Designing a nanobody against a winged helix-turn-helix protein

The target is a winged helix-turn-helix domain-containing protein from Pseudonocardiaceae.

Target sequence: MTHTVRVHDRPVPLTRKEFELLTLLACHPGDVVGRRQILRQVWDDDDLTRSRTIDTHVNSLRRKLGSSDWVVTVRGVGFRLAEI

Starting nanobody, numbered sequentially along the chain: QVQLQESGGGLVQAGGSLRLSCAASGSIFRIISMGWYRQAPGKEREFVATIIRSGLIIYADSVKGRFTISRDNAKNTVYLQMNSLKPEDTAVYYCAVAARSPSDSGRAKRYWGQGTQVTVSS

Predicted complex (target, then binder):
Amino acid sequence: MTHTVRVHDRPVPLTRKEFELLTLLACHPGDVVGRRQILRQVWDDDDLTRSRTIDTHVNSLRRKLGSSDWVVTVRGVGFRLAEI
Amino acid sequence: QVQLQESGGGLVQAGGSLRLSCAASGSIFRIISMGWYRQAPGKEREFVATIIRSGLIIYADSVKGRFTISRDNAKNTVYLQMNSLKPEDTAVYYCAVAARSPSDSGRAKRYWGQGTQVTVSS
């Protein structure tokens, strides 16, 4: 099943994991969501040695949403949705 | 603060429609996002839809295609148009707003409305 979000009026199809990641960040607007929490809630995993999967999905989200500004990396901690 | 007032809930037959409104007021510098959550009896509060300041709109899978979120920036008001309602949509619907106040130099704060009951009968 394709999960679609909208950027302004443009529909953007996402994979399930991309959608779950984006939705998690959007549920904590303005807050940094840590890598352990992301792994646990999106991948049902708490092994930080596997956190590179998050980076792959963040990169895909940035590309699909059309800007690197949507998802902000907070080095050593996690990610947040931009406040722009 | 920021005060939120929801309206538009009620009783409707399955297949019917309702439109919820939530107006934000008080000391507001910047609204980051406005959205809707719901809580059915005996369940945890769940995400329904959000609209983010930059134009990103996200829906939960359970309401996609049936619900439409929109906002009126001049009135600081978010709407949820709910079509093709099902008994499973019965819940208290809560408005959620992330906003900065003029005195807030930190991260945005999340504010919740008091909730409005939506009951969908078969």

Nothing here is tested in the laboratory: all structures and effects on binding are computed predictions.

Problem: What is the predicted consequence of mutating the binder's isoleucine 32 to arginine?

Solution: Reduced binding. Ile32, in CDR1, rests against the target's Glu83. Arginine could in principle pair with that acid, but the variant has no reliable modelled pose, so the cause is unclear. The starting design remains the reference, the best design so far.

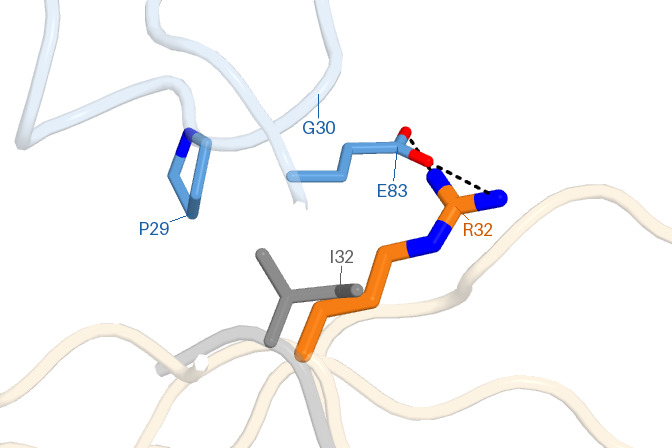
Isoleucine 32 to arginine, with the old side chain gray, the new one orange, and target residues Pro29, Gly30 and Glu83 blue. Only one of the repeated predictions is pictured each time, with dashes for its possible hydrogen bonds; only those that persist from model to model count as bonds in the text.

Problem: Is predicted binding preserved with isoleucine 32 to alanine?

Solution: No, it is reduced. Ala32 still meets the target's Glu83, but a lone methyl group probably fills the space less well. Ile32 stays.

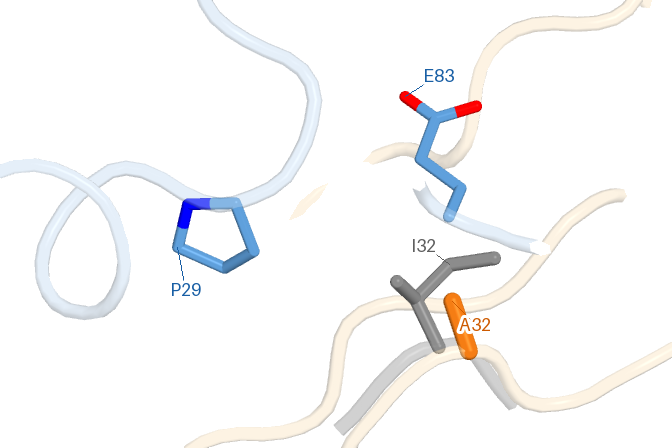
Isoleucine 32 to alanine, near target Pro29 and Glu83.

Problem: Is the binder expected to bind better or worse after arginine 53 to phenylalanine and alanine 98 to valine?

Solution: Neither; it should be similar. In CDR2, Arg53 lies against the target's Ile84 and hydrogen-bonds to its backbone, whereas Phe53 finds no lasting partner. In CDR3, Val98 keeps alanine's contact with target Pro29. The arginine's contacts seem dispensable, unless valine compensates. Neither mutation is kept.

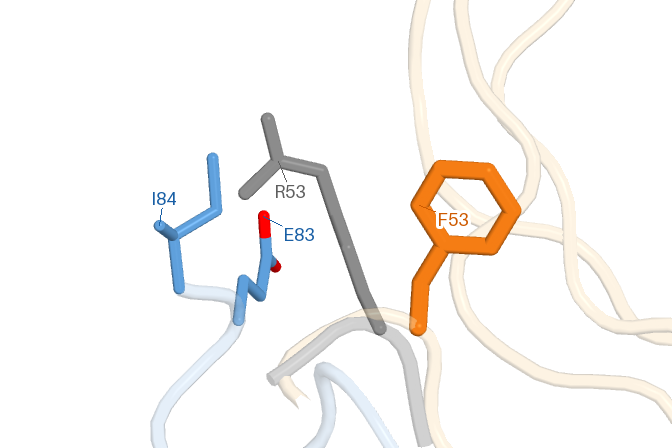
Arginine 53 to phenylalanine, near target Glu83 and Ile84.

Problem: After isoleucine 32 to leucine and isoleucine 52 to leucine, does the modelled binder bind more or less avidly?

Solution: More avidly, it seems. Leu32 keeps the target's Glu83 and also reaches Pro29, while CDR2 position 52 switches from target Leu81 to Ala26. Leucine branches farther from the backbone than isoleucine, which may suit this nonpolar patch, though either mutation could be responsible. This variant becomes the reference.

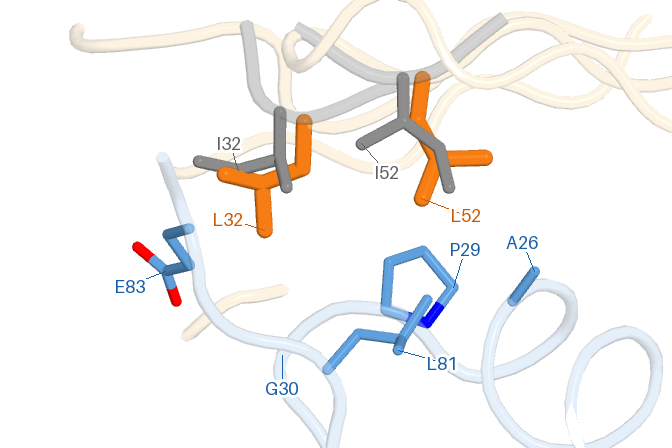
Isoleucines 32 and 52 to leucine, near target Ala26, Pro29, Gly30, Leu81 and Glu83.

Problem: Would threonine 50 to isoleucine with tyrosine 59 to phenylalanine be predicted to bind less well than the reference?

Solution: No, it should bind better. Thr50 in CDR2 has no stable target contact, whereas Ile50 grazes the target's Ala26. Position 59 brushes target Phe19 before and after. Both mutations remove a hydroxyl, perhaps suiting the nonpolar surroundings, but such faint contacts explain little. Both are carried forward.

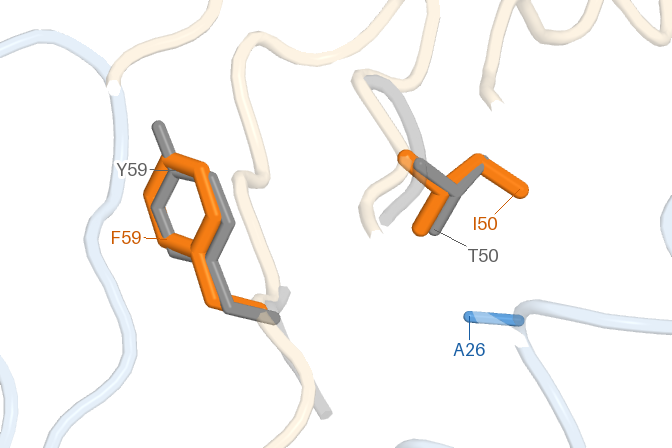
Threonine 50 to isoleucine and tyrosine 59 to phenylalanine, with target Ala26.

Problem: What is the computed effect of glycine 55 to phenylalanine?

Solution: Essentially unaltered binding. This CDR2 position keeps its backbone hydrogen bond with the target's His8, and the new ring leans on that residue. The binder's Arg30 gains a salt bridge to target Glu83, while its Ser54 loses a hydrogen bond to His8. These changes may cancel out. Gly55 stays.

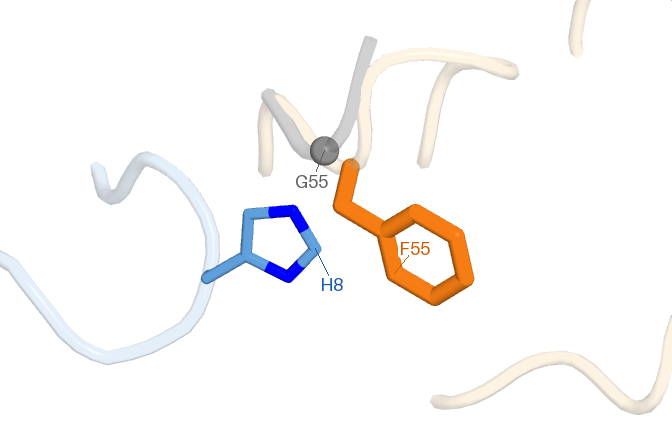
Glycine 55 to phenylalanine, beside target His8.

Problem: Is predicted binding preserved with serine 33 to glycine?

Solution: Preserved and improved. Ser33 in CDR1 only skims the target's Pro29, and glycine makes no consistent contact. However, the binder's Ile50 now settles against target Ala26, and its Leu52 reaches Pro29. Removing the side chain probably lets these neighbours sit closer. Gly33 joins the reference.

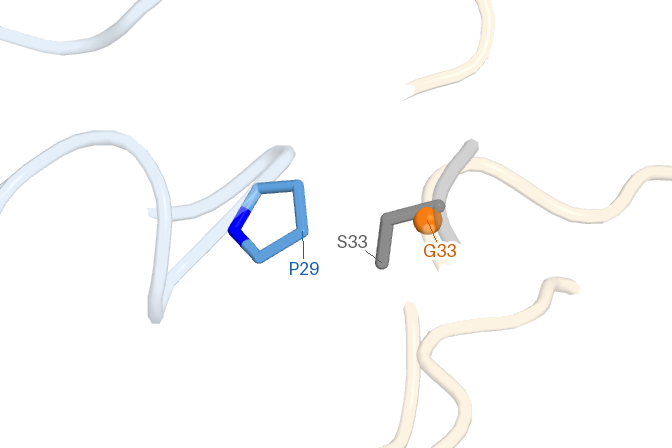
Serine 33 to glycine, near target Pro29.

Problem: Is the binder expected to bind better or worse after serine 54 to alanine and alanine 108 to valine?

Solution: Worse, apparently. Ser54 in CDR2 touches the target's Trp70 and hydrogen-bonds through its own backbone to His8; Ala54 keeps only the Trp70 contact. In CDR3, position 108 trades light contacts with target Pro29 and Asp31 for equally light ones with Pro29, Gly30 and Glu83. That hydrogen bond also vanishes with Phe55 at no net cost, so it may not explain the decline. Neither mutation is kept.

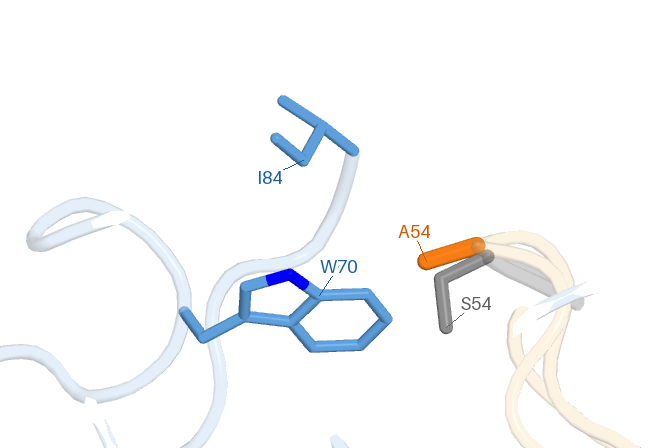
Serine 54 to alanine, near target Trp70 and Ile84.

Problem: After glycine 55 to histidine and alanine 98 to isoleucine, does the modelled binder bind more or less avidly?

Solution: Apparently neither. Like Phe55, His55 keeps the backbone bond and lies against the target's His8, while binder Ser54 loses its bond there. Ile98 meets target Pro29 just as alanine does. Both positions seem to accept bulk without profiting from it, and the reference stands.

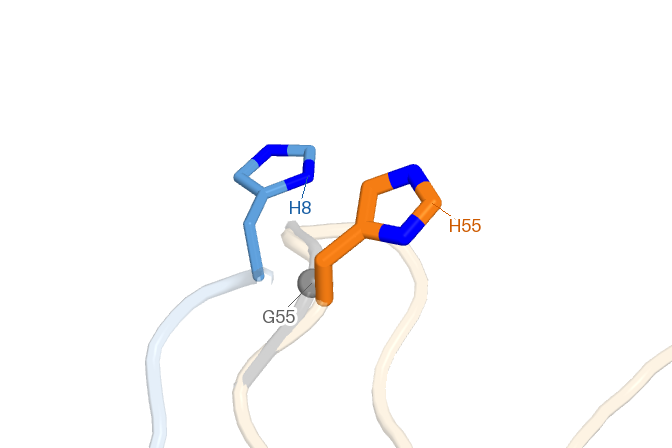
Glycine 55 to histidine, beside target His8.

Problem: Would serine 54 to phenylalanine be predicted to bind less well than the reference?

Solution: Yes, far less well. Phe54 retains the bond to the target's His8 and the contact with Trp70, and adds Glu83 and Ile84. More contact need not mean a better fit: the ring probably crowds the target's C-terminal end. Ser54 stays.

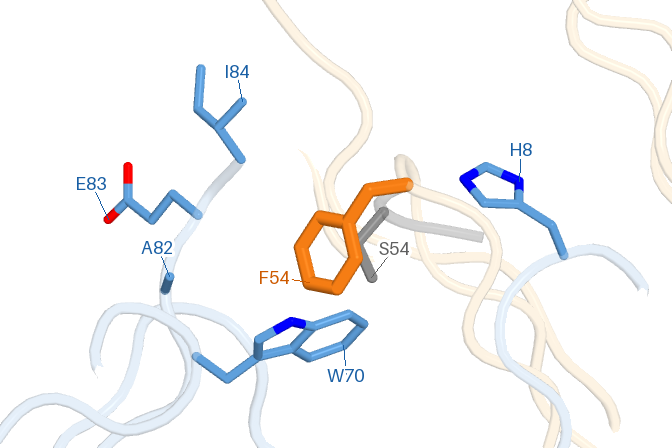
Serine 54 to phenylalanine, among target His8, Trp70, Ala82, Glu83 and Ile84.

Problem: What is the predicted consequence of serine 54 to glycine with serine 105 to proline?

Solution: Reduced binding. Gly54 keeps the bond to the target's His8 but loses touch with Trp70. Position 105 in CDR3 has no regular contact either way. The missing side chain may be responsible, or proline may alter its loop. The reference is unchanged.

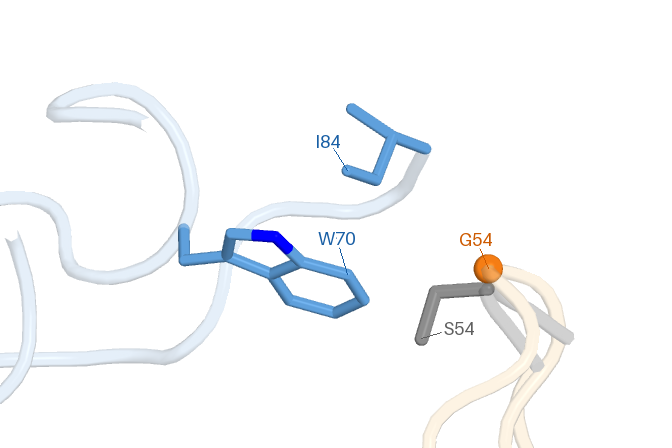
Serine 54 to glycine, near target Trp70 and Ile84.

Problem: Is predicted binding preserved with isoleucine 58 to threonine and phenylalanine 59 to leucine?

Solution: No, it is reduced. Ile58 in CDR2 nestles among the target's Val5, Phe19, Leu22 and Thr23. Thr58 keeps only Thr23, now with a hydrogen bond, while Leu59 still brushes Phe19. The new bond probably cannot repay the lost hydrophobic burial, though Leu59 may contribute. Both are dropped.

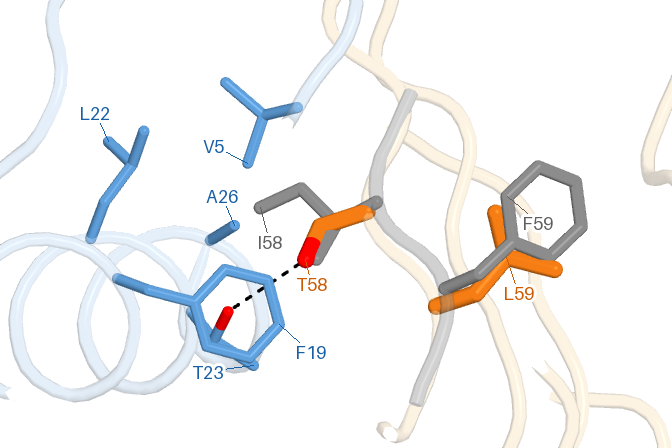
Isoleucine 58 to threonine and phenylalanine 59 to leucine, near target Val5, Phe19, Leu22, Thr23 and Ala26.

Problem: Is the binder expected to bind better or worse after serine 54 to valine and isoleucine 58 to leucine?

Solution: Much worse. Val54 keeps the target's Trp70, loses the His8 bond and, like Phe54, reaches Glu83 and Ile84. Leu58 retains isoleucine's partners, but the binder's Leu56 shifts from target Val5 and Leu22 to Val7. Either mutation may displace CDR2, and neither is kept.

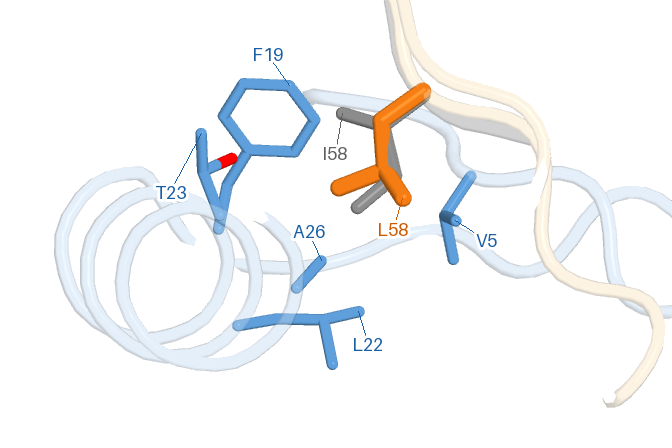
Isoleucine 58 to leucine, near target Val5, Phe19, Leu22, Thr23 and Ala26.

Problem: After leucine 56 to aspartate and arginine 100 to lysine, does the modelled binder bind more or less avidly?

Solution: Far less avidly, it seems. In the reference, Leu56 sits among the target's Val5, Leu22 and Trp70, and Arg100 in CDR3 forms a salt bridge with Glu83. The variant has no dependable pose. A charge in that oily pocket is the likelier cause, although the shorter lysine could also matter. The reference stands.

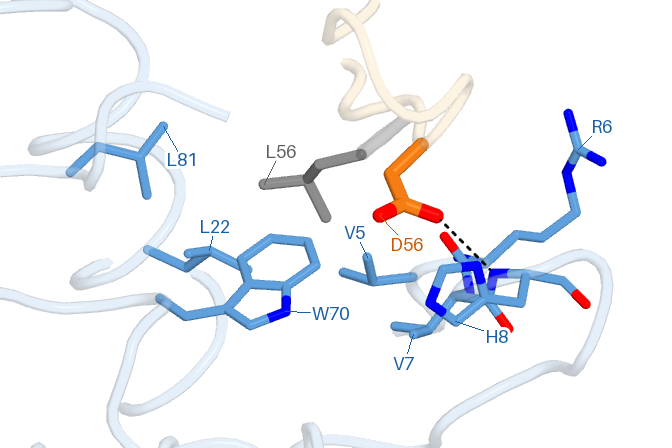
Leucine 56 to aspartate, among target Val5, Arg6, Val7, His8, Leu22, Trp70 and Leu81.

Problem: Would isoleucine 57 to arginine be predicted to bind less well than the reference?

Solution: Yes, less well. This CDR2 position keeps its backbone hydrogen bond with the target's Arg6, and arginine adds one to the backbone of His8, so the contacts do not explain the loss. Repulsion from Arg6, or losing isoleucine's preference for an extended backbone, might. Ile57 stays.

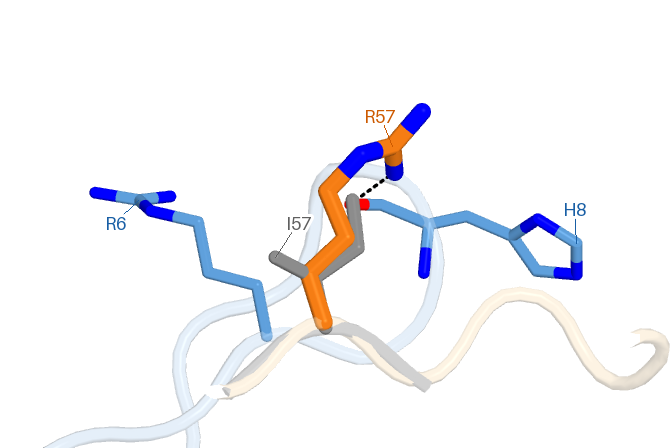
Isoleucine 57 to arginine, beside target Arg6 and His8.

Problem: What is the computed effect of serine 54 to lysine with isoleucine 58 to tyrosine?

Solution: Greatly reduced binding. With no trustworthy pose, the fate of the contacts from Ser54 to target His8 and Trp70, and from Ile58 to the patch around target Phe19, is unknown. Both replacements are larger and may not fit. Neither is kept.

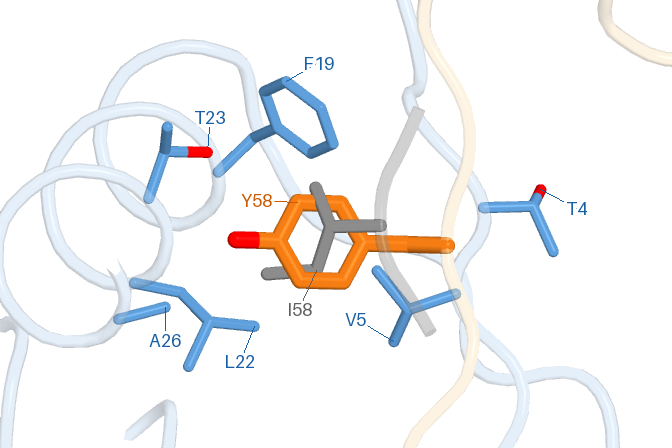
Isoleucine 58 to tyrosine, near target Thr4, Val5, Phe19, Leu22, Thr23 and Ala26.

Problem: Is predicted binding preserved with serine 54 to arginine and leucine 56 to tyrosine?

Solution: No, it is sharply reduced. Arg54 keeps serine's contacts and also touches the target's Ile84, hydrogen-bonding to its backbone. Tyr56 keeps target Val5 and Trp70 but exchanges Leu22 for Val7 and Leu65. Binder Arg53 gains a bond to the backbone of target Glu83, while binder Gly55 loses its backbone bond with His8. The added bulk probably pushes CDR2 out of place. Both are dropped.

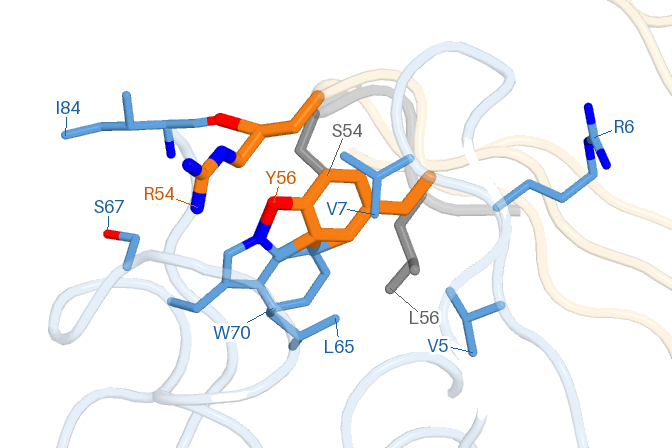
Serine 54 to arginine and leucine 56 to tyrosine, near target Val5, Arg6, Val7, Leu65, Ser67, Trp70 and Ile84.

The best design carries Leu32, Gly33, Ile50, Leu52 and Phe59. It has a confidently modelled interface and is predicted to bind far better than the starting nanobody.

Final sequence: QVQLQESGGGLVQAGGSLRLSCAASGSIFRILGMGWYRQAPGKEREFVAIILRSGLIIFADSVKGRFTISRDNAKNTVYLQMNSLKPEDTAVYYCAVAARSPSDSGRAKRYWGQGTQVTVSS

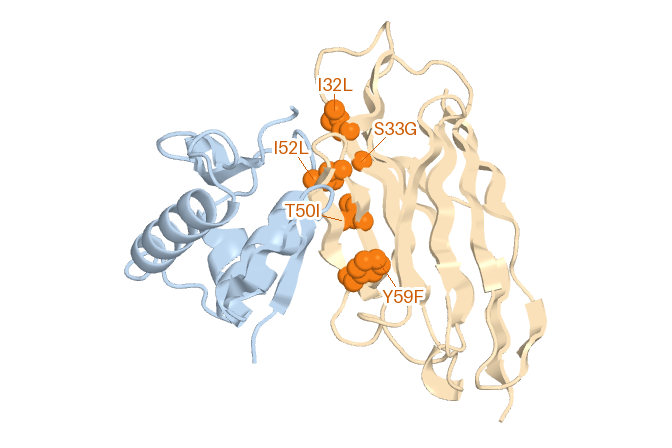
The whole final complex, with the target pale blue, the binder pale orange and the side chains that differ from the start as orange spheres.

The predictions favor a binder whose CDR2 runs along the target's strand, with the backbones of Gly55 and Ile57 bonded to target His8 and Arg6. Binder Leu56 and Ile58 supply aliphatic side chains for the surface formed by target Val5, Phe19, Leu22, Thr23 and Trp70. Around target Ala26 and Pro29, the favored combination is the binder's nonpolar Leu32, Ile50 and Leu52, with Gly33 apparently making room. Binder Phe47, Asp61, Arg100 and Arg110 complete the interface at target Thr23 and Cys27, His3, Glu83 and the Cys27 backbone respectively, though none is tested alone.

On the binder, the predictions favor keeping the small Ser54 and avoiding bulk there above all. They also disfavor arginine or alanine at 32 and arginine at 57. Every variant altering 56 or 58 fares worse, always alongside another mutation, so charged, polar or aromatic replacements there look risky. Larger side chains at 55 and 98 appear tolerated but bring no predicted gain.